# Mutations in a nanobody against YigI

The target is the medium/long-chain acyl-CoA thioesterase YigI.

Target sequence: MLNDQQQQWTGHITAENQSDINMILEQLCIAFNSSPFYTHNNLKMRVVDGQIEGYVEMAAHLIGNVKFQILHGGVSATILDSMGGVVAMSELYRRSTPETFEETTKKVGKLATLDLRVDYLAPGRGKYFIAKAQVVRLGRKSCLMRMDLHNDQGIHIATGTASYVY

Starting nanobody, numbered sequentially along the chain: QVQLVESGGGLVQAGGSLRLSCAASGFRIQVWRMEWYRQAPGKEREGLAAIGPAGHGTRYADSVKGRFTISRDNAKNTVYLQMNSLKPEDTAVYYCNVQLEILGISLPAYWGQGTQVTVSA

All structures and binding changes here are computed predictions, not measurements.

## I105L/L107I

The starting nanobody, the first reference, has no reliably modelled position on the target, so its CDR3 residues Ile105 and Leu107 have no known partners. Taken on its own, I105L/L107I appears binding-neutral in the prediction. Exchanging these isomers preserves size and hydrophobicity, and the placement remains uncertain.

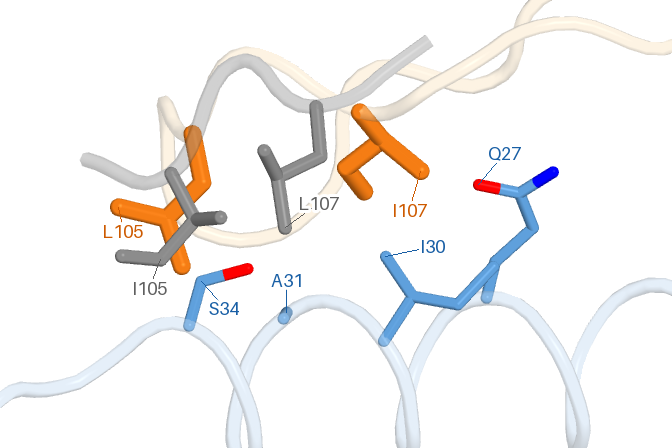
I105L/L107I is shown near target Gln27, Ile30, Ala31 and Ser34, with old side chains gray, new ones orange and target residues blue. The close-ups each come from a single predicted structure, whose polar contacts are dashed; only those that persist from model to model count as bonds in the text.

## G26P/F27Y/R28Y

Gly26, Phe27 and Arg28 are neighbors in the binder's CDR1, with no assignable contacts. After G26P/F27Y/R28Y, the binder is predicted to bind more loosely. The mutant stiffens the backbone, adds two hydroxyls and removes a positive charge, but without a dependable structure these effects cannot be separated.

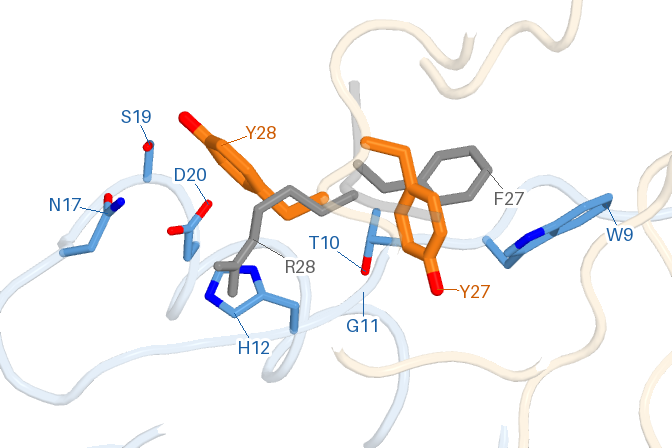
F27Y and R28Y are shown near target His12, Asn17, Ser19 and Asp20.

## P108G

Pro108 constrains the backbone late in CDR3, and its partners are unknown. P108G leaves the binder's predicted hold on the target looser than that of the reference. No trustworthy contacts emerge. Glycine may make the loop more flexible and so more costly to order.

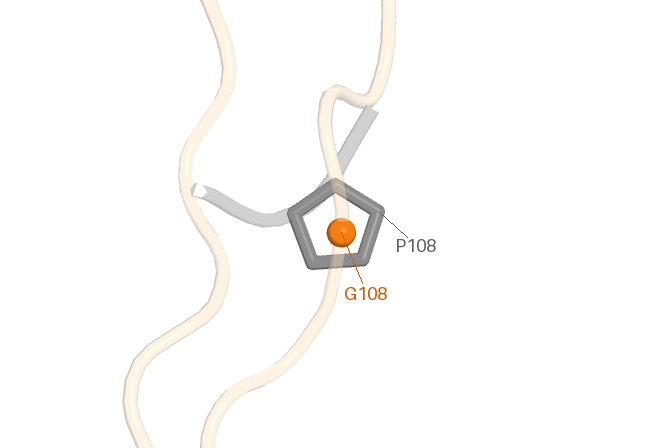
P108G is shown with no target residue close enough to draw.

## F27Y/I102F

This pair adds a hydroxyl to Phe27 in CDR1 and an aromatic ring in place of Ile102 in CDR3, both still without defined partners. The predicted change in binding is a decrease. Both side chains grow, but the mutant's placement is too uncertain to blame either.

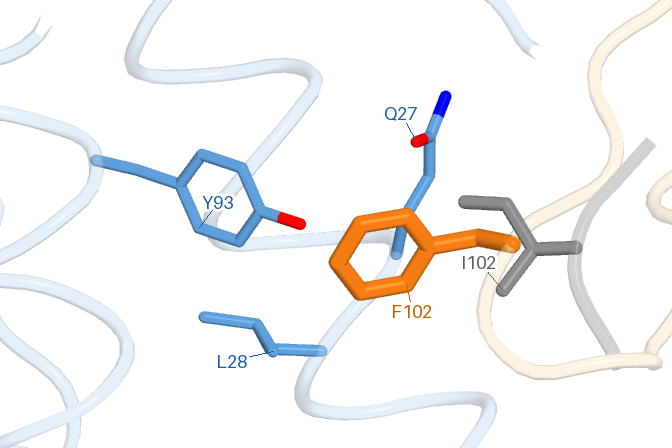
I102F is shown near target Gln27, Leu28 and Tyr93, with the old binder laid onto the new pose.

## R28P

Here the binder's Arg28, whose contacts are unresolved, changes alone. If the binder is given R28P, it is expected to bind the target worse. No reliable interface appears. Proline lacks both a positive charge and a backbone NH, and either loss could matter.

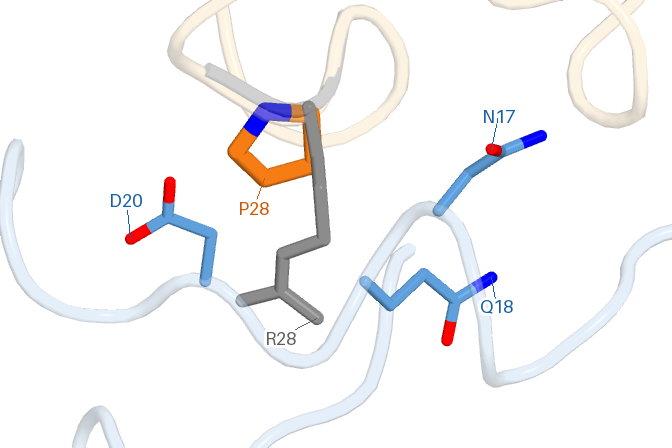
R28P is shown near target Asn17, Gln18 and Asp20, with the old binder laid onto the new pose.

## V31Y

Val31 is a small, branched CDR1 residue with no established partner. V31Y is worth a look because it impairs predicted binding. Tyrosine may be too bulky here, although the model is too uncertain to show a clash.

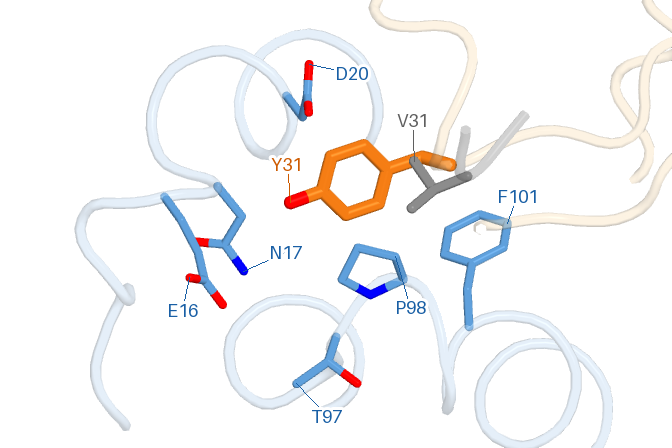
V31Y is shown near target Glu16, Asp20, Pro98 and Phe101.

## G26S/E101A/I105E

These mutations replace Gly26 in CDR1 and Glu101 and Ile105 in CDR3, none with known contacts. Taken together, they appear to disfavor binding in the model. In effect an acidic group moves along CDR3 and displaces a hydrophobic one, but no credible complex forms to show which mutation is costly.

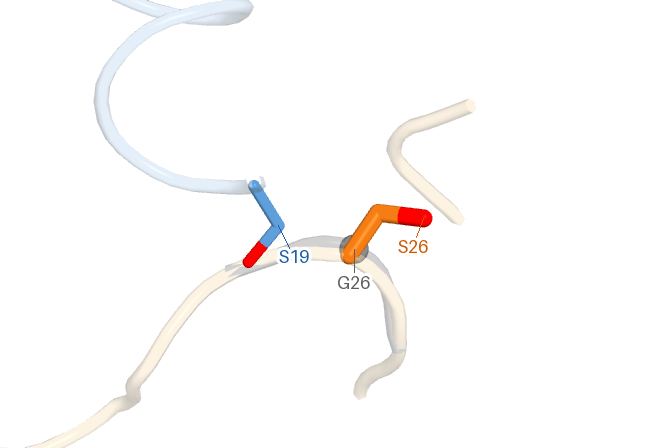
G26S is shown near target Ser19, with the old binder laid onto the new pose.

## I102N

The binder's Ile102, still without an assigned partner, becomes a polar amide of similar size. After I102N, the binder is expected to bind more loosely. Its position remains unsettled, though the result hints that this site needs a nonpolar side chain.

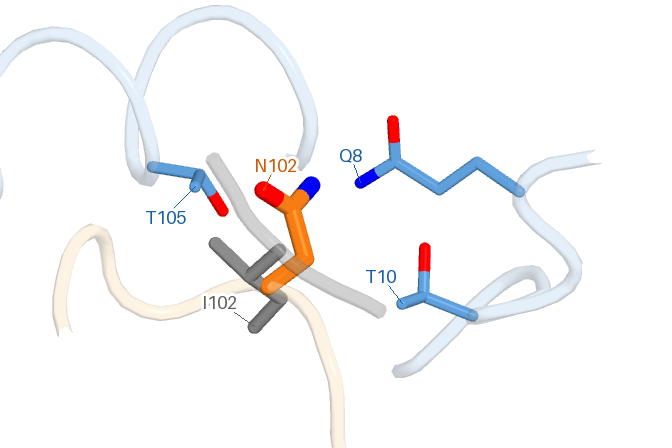
I102N is shown near target Gln8, Thr10 and Thr105, with the old binder laid onto the new pose.

## G26L/L107M

Gly26 in CDR1 gains a hydrophobic side chain, and Leu107 in CDR3 takes a more flexible one; neither has defined contacts. G26L/L107M leaves the predicted hold about as it was. The placement is again doubtful, and the starting nanobody remains the reference.

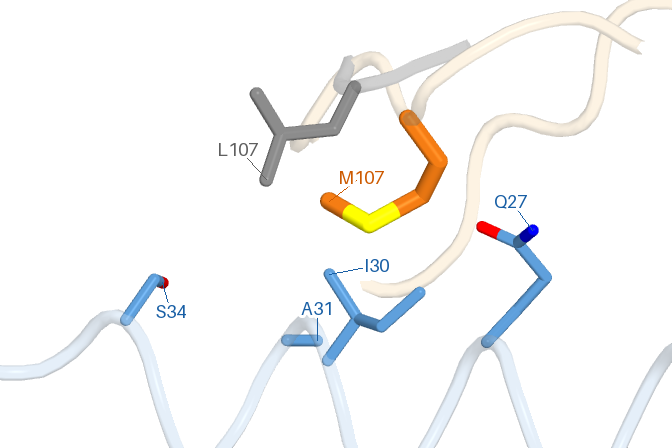
L107M is shown near target Gln27, Ile30, Ala31 and Ser34.

## L100N/E101D

Leu100 and Glu101 lie early in CDR3, with no identifiable partners. One becomes polar, while the other shortens and keeps its charge. The predicted change in binding is an increase, and this mutant becomes the reference.

The nanobody now takes a defined position. Its Asn100 hydrogen-bonds to target Gln27, while Asp101 only grazes target Gln27 and Thr105. A polar residue facing the glutamine amide plausibly helps locate the loop, though neither mutation is tested alone.

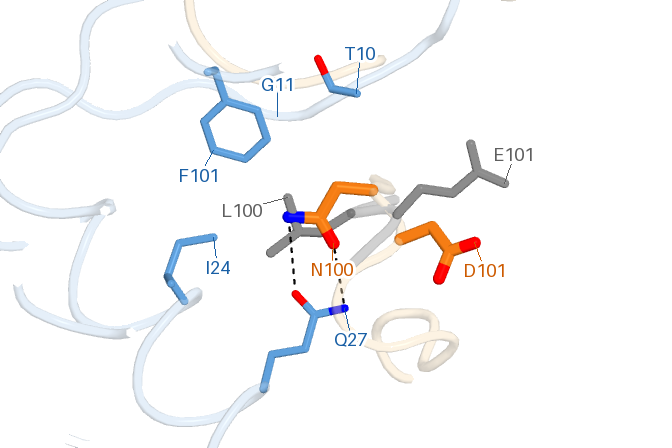
L100N/E101D is shown near target Ile24, Gln27 and Phe101, with the old binder laid onto the new pose.

## L48F

Leu48 belongs to the binder's framework and makes no lasting contact with the target. If the binder is given L48F, it is expected to bind better, so the mutation is carried forward. Phe48 also stays clear of the target, and the contacts do not explain the gain. The larger ring may act indirectly through framework packing.

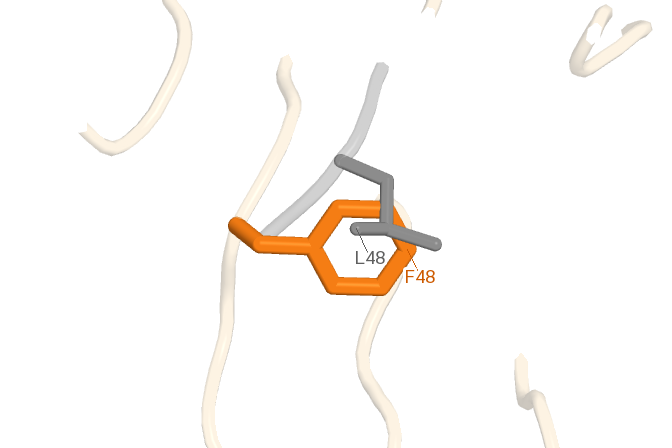
L48F is shown with no target residue near enough to draw.

## G26Q

In the reference, Gly26 of CDR1 hydrogen-bonds through its backbone to target Ser19. G26Q is worth a look because it hardly moves predicted binding, and it is not retained. Gln26 keeps the same bond, which needs no particular side chain. The binder's Leu107 and Tyr110 gain contact with target Met23, without evident benefit.

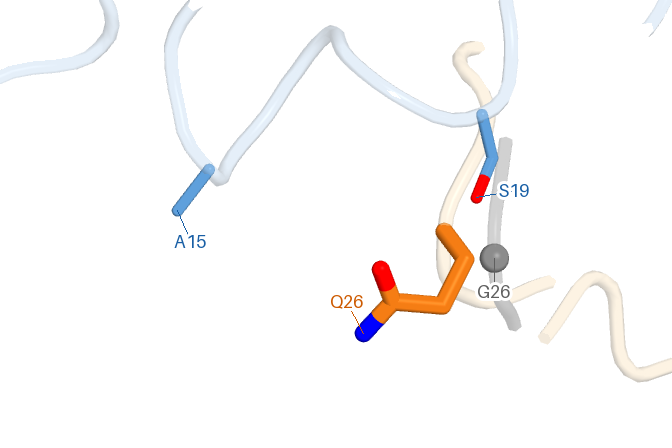
G26Q is shown near target Ala15 and Ser19.

## P108R

The binder's Pro108 now rests against target Ile30. Taken on its own, P108R appears to disfavor binding strongly in the prediction, and the nanobody loses its defined position altogether. A flexible, charged side chain is probably a poor substitute for the proline ring when nothing else is changed to cover Ile30.

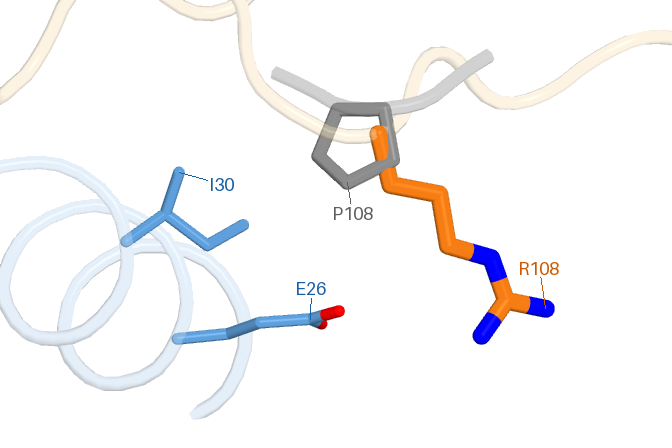
P108R is shown near target Glu26 and Ile30, with the mutant laid onto the earlier design's pose.

## P53A

Pro53 in CDR2 only brushes target Glu102. After P53A, the binder is predicted to bind far more loosely.

Ala53 makes no persistent contact, and the nanobody shifts. Its Gln30 leaves target Pro98, Asn100 trades a backbone hydrogen bond to target Gln27 for simple packing, and Ile102 moves from Gln27 to Leu28. A new contact between binder Trp32 and target Phe101 does not compensate. So large a loss from so slight a contact suggests that proline shapes CDR2.

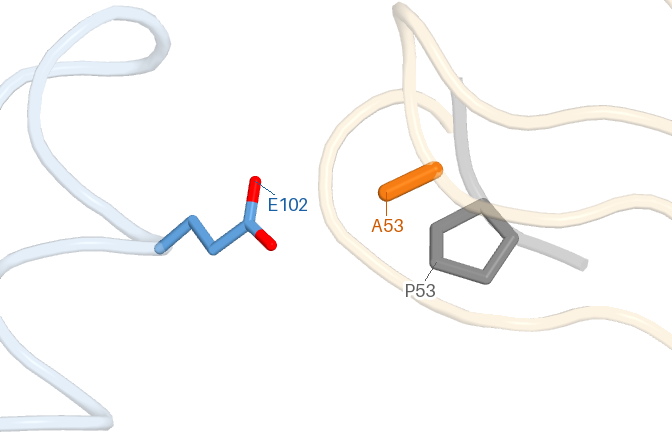
P53A is shown near target Glu102.

## L107F/P108R/A109L

In CDR3, Leu107 lies against target Gln27 and Pro108 against target Ile30, while Ala109 has no regular partner. L107F/P108R/A109L leaves the predicted hold tighter, and the triple mutant becomes the reference.

Phe107 spans target Gln27, Ile30 and Ala31, Leu109 meets target Glu26 and Ile30, and Arg108 makes no sustained contact. As the binder shifts, its Tyr110 reaches target Met23, and Asn100 bonds to Gln27 through its side chain instead of its backbone. Binder Ile105 loses its Ile30 contact and its backbone bond to Gln27.

The two larger hydrophobic residues probably take over the covering of Ile30, which would explain why arginine is now tolerated. Their separate contributions are unknown.

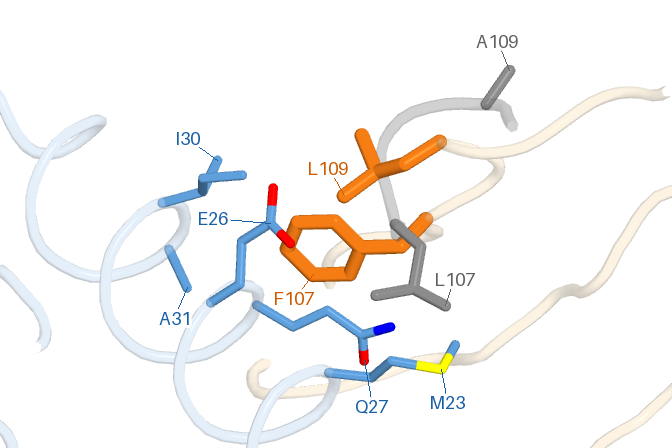
L107F and A109L are shown near target Met23, Glu26, Gln27, Ile30 and Ala31.

## R28S/Q30S/L109A

The binder's Arg28 lies against target Glu16 and Asp20, forms salt bridges with both and makes a backbone hydrogen bond to Asp20. Its Gln30 skims target Pro98, and Leu109 covers target Glu26 and Ile30. The predicted change in binding for R28S/Q30S/L109A is a large decrease.

Ser28 keeps only the backbone bond, and Ser30 and Ala109 fall out of contact. The shifted binder brings Ala50 against target Leu2 and restores the Ile105 backbone bond to target Gln27. These gains probably cannot replace both charge pairing and hydrophobic cover, though the loss cannot be divided among the mutations.

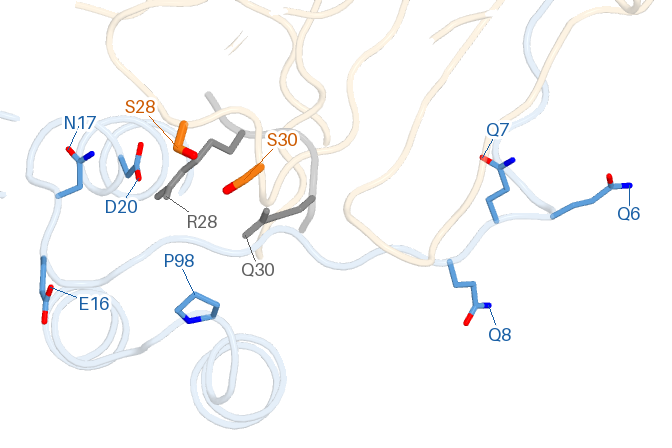
R28S and Q30S are shown near target Glu16, Asn17, Asp20 and Pro98.

## I102L

Ile102 in CDR3 sits among target Ile24, Gln27 and Tyr93. If the binder is given I102L, it is expected to bind better, and this mutant becomes the reference.

Leu102 keeps Gln27 and Tyr93 but exchanges Ile24 for Leu28, and a shift brings binder Trp32 against target Phe101. Leucine branches farther from the backbone than isoleucine, which may fit this largely nonpolar patch better. Shape seems to matter along with hydrophobicity.

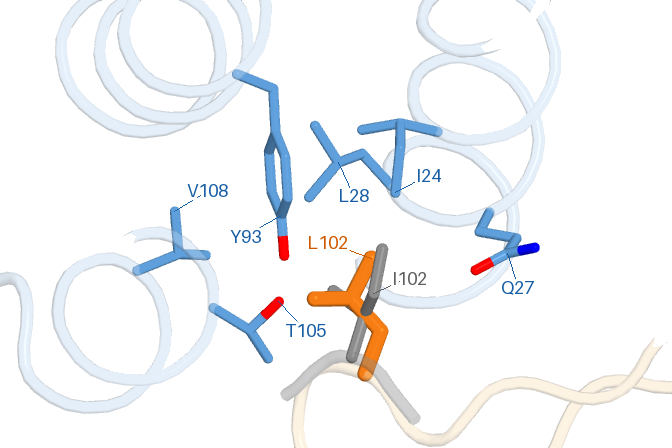
I102L is shown among target Ile24, Gln27, Leu28 and Tyr93.

## L102I/I105L/F107I

In the reference, Leu102 touches target Gln27, Leu28 and Tyr93, Ile105 touches target Ala31, and Phe107 touches target Gln27 and Ile30. L102I/I105L/F107I is worth a look because it greatly impairs predicted binding, and it is set aside.

Ile102 contacts Ile24, Leu28 and Tyr93, Leu105 keeps Ala31, and Ile107 keeps only Ile30. Binder Leu103 gains target Leu28, but binder Trp32 loses a hydrogen bond to target Asp20. Positions 102 and 107 both release Gln27, a plausible cause, although no one mutation can be singled out.

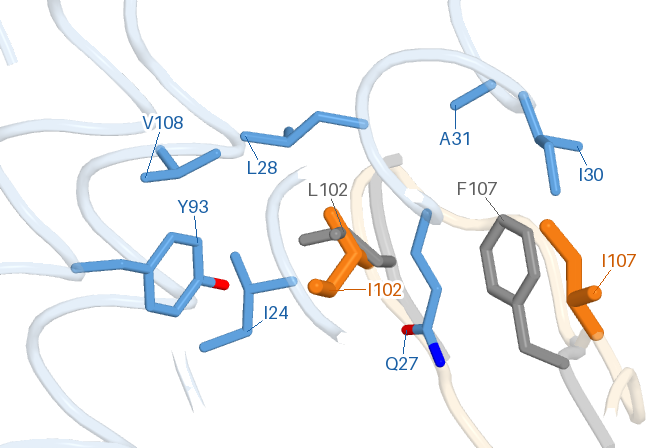
L102I and F107I are shown near target Ile24, Gln27, Leu28, Ile30 and Tyr93.

## The resulting design

The best design carries L48F/L100N/E101D/I102L/L107F/P108R/A109L. It is predicted to bind far better than the starting nanobody, with a confidently modelled interface.

Final sequence: QVQLVESGGGLVQAGGSLRLSCAASGFRIQVWRMEWYRQAPGKEREGFAAIGPAGHGTRYADSVKGRFTISRDNAKNTVYLQMNSLKPEDTAVYYCNVQNDLLGISFRLYWGQGTQVTVSA

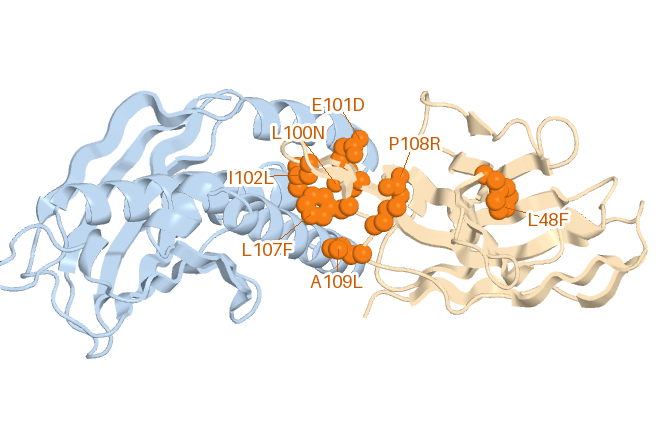
The whole complex is shown with the target pale blue, the binder pale orange and side chains that differ from the start as orange spheres.

## What YigI wants from a binder

The predictions favor a binder that follows the target's helical surface from Glu16 to Phe32. At the acidic end, they favor a positive side chain like binder Arg28, which in the final model forms a salt bridge with Asp20 and a hydrogen bond to Asn17. Binder Trp32 also bonds to Asp20 while covering target Met23, Ile24 and Phe101. Target Met23 is further enclosed by binder Val2, Phe27, Val98 and Tyr110, the last bonding to target Glu26. At the edge, binder Gln30 and Val31 meet target Pro98, and His56 bonds to target Glu102.

Target Gln27 appears best served by a polar partner, binder Asn100, flanked by Leu102 and Phe107. Beyond it, the predictions favor hydrophobic CDR3 side chains: Leu102 against target Leu28 and Tyr93, Leu103 against Ala31, Phe32 and Met89, and Phe107 and Leu109 over Ile30. They also favor Pro53 and Phe48 in the binder, probably for structural reasons.

They disfavor replacing binder Arg28, putting tyrosine at 31 or asparagine at 102, and removing Pro108 without other cover for target Ile30. Even exchanges among hydrophobic residues call for care, since the modelled fit depends on their shape.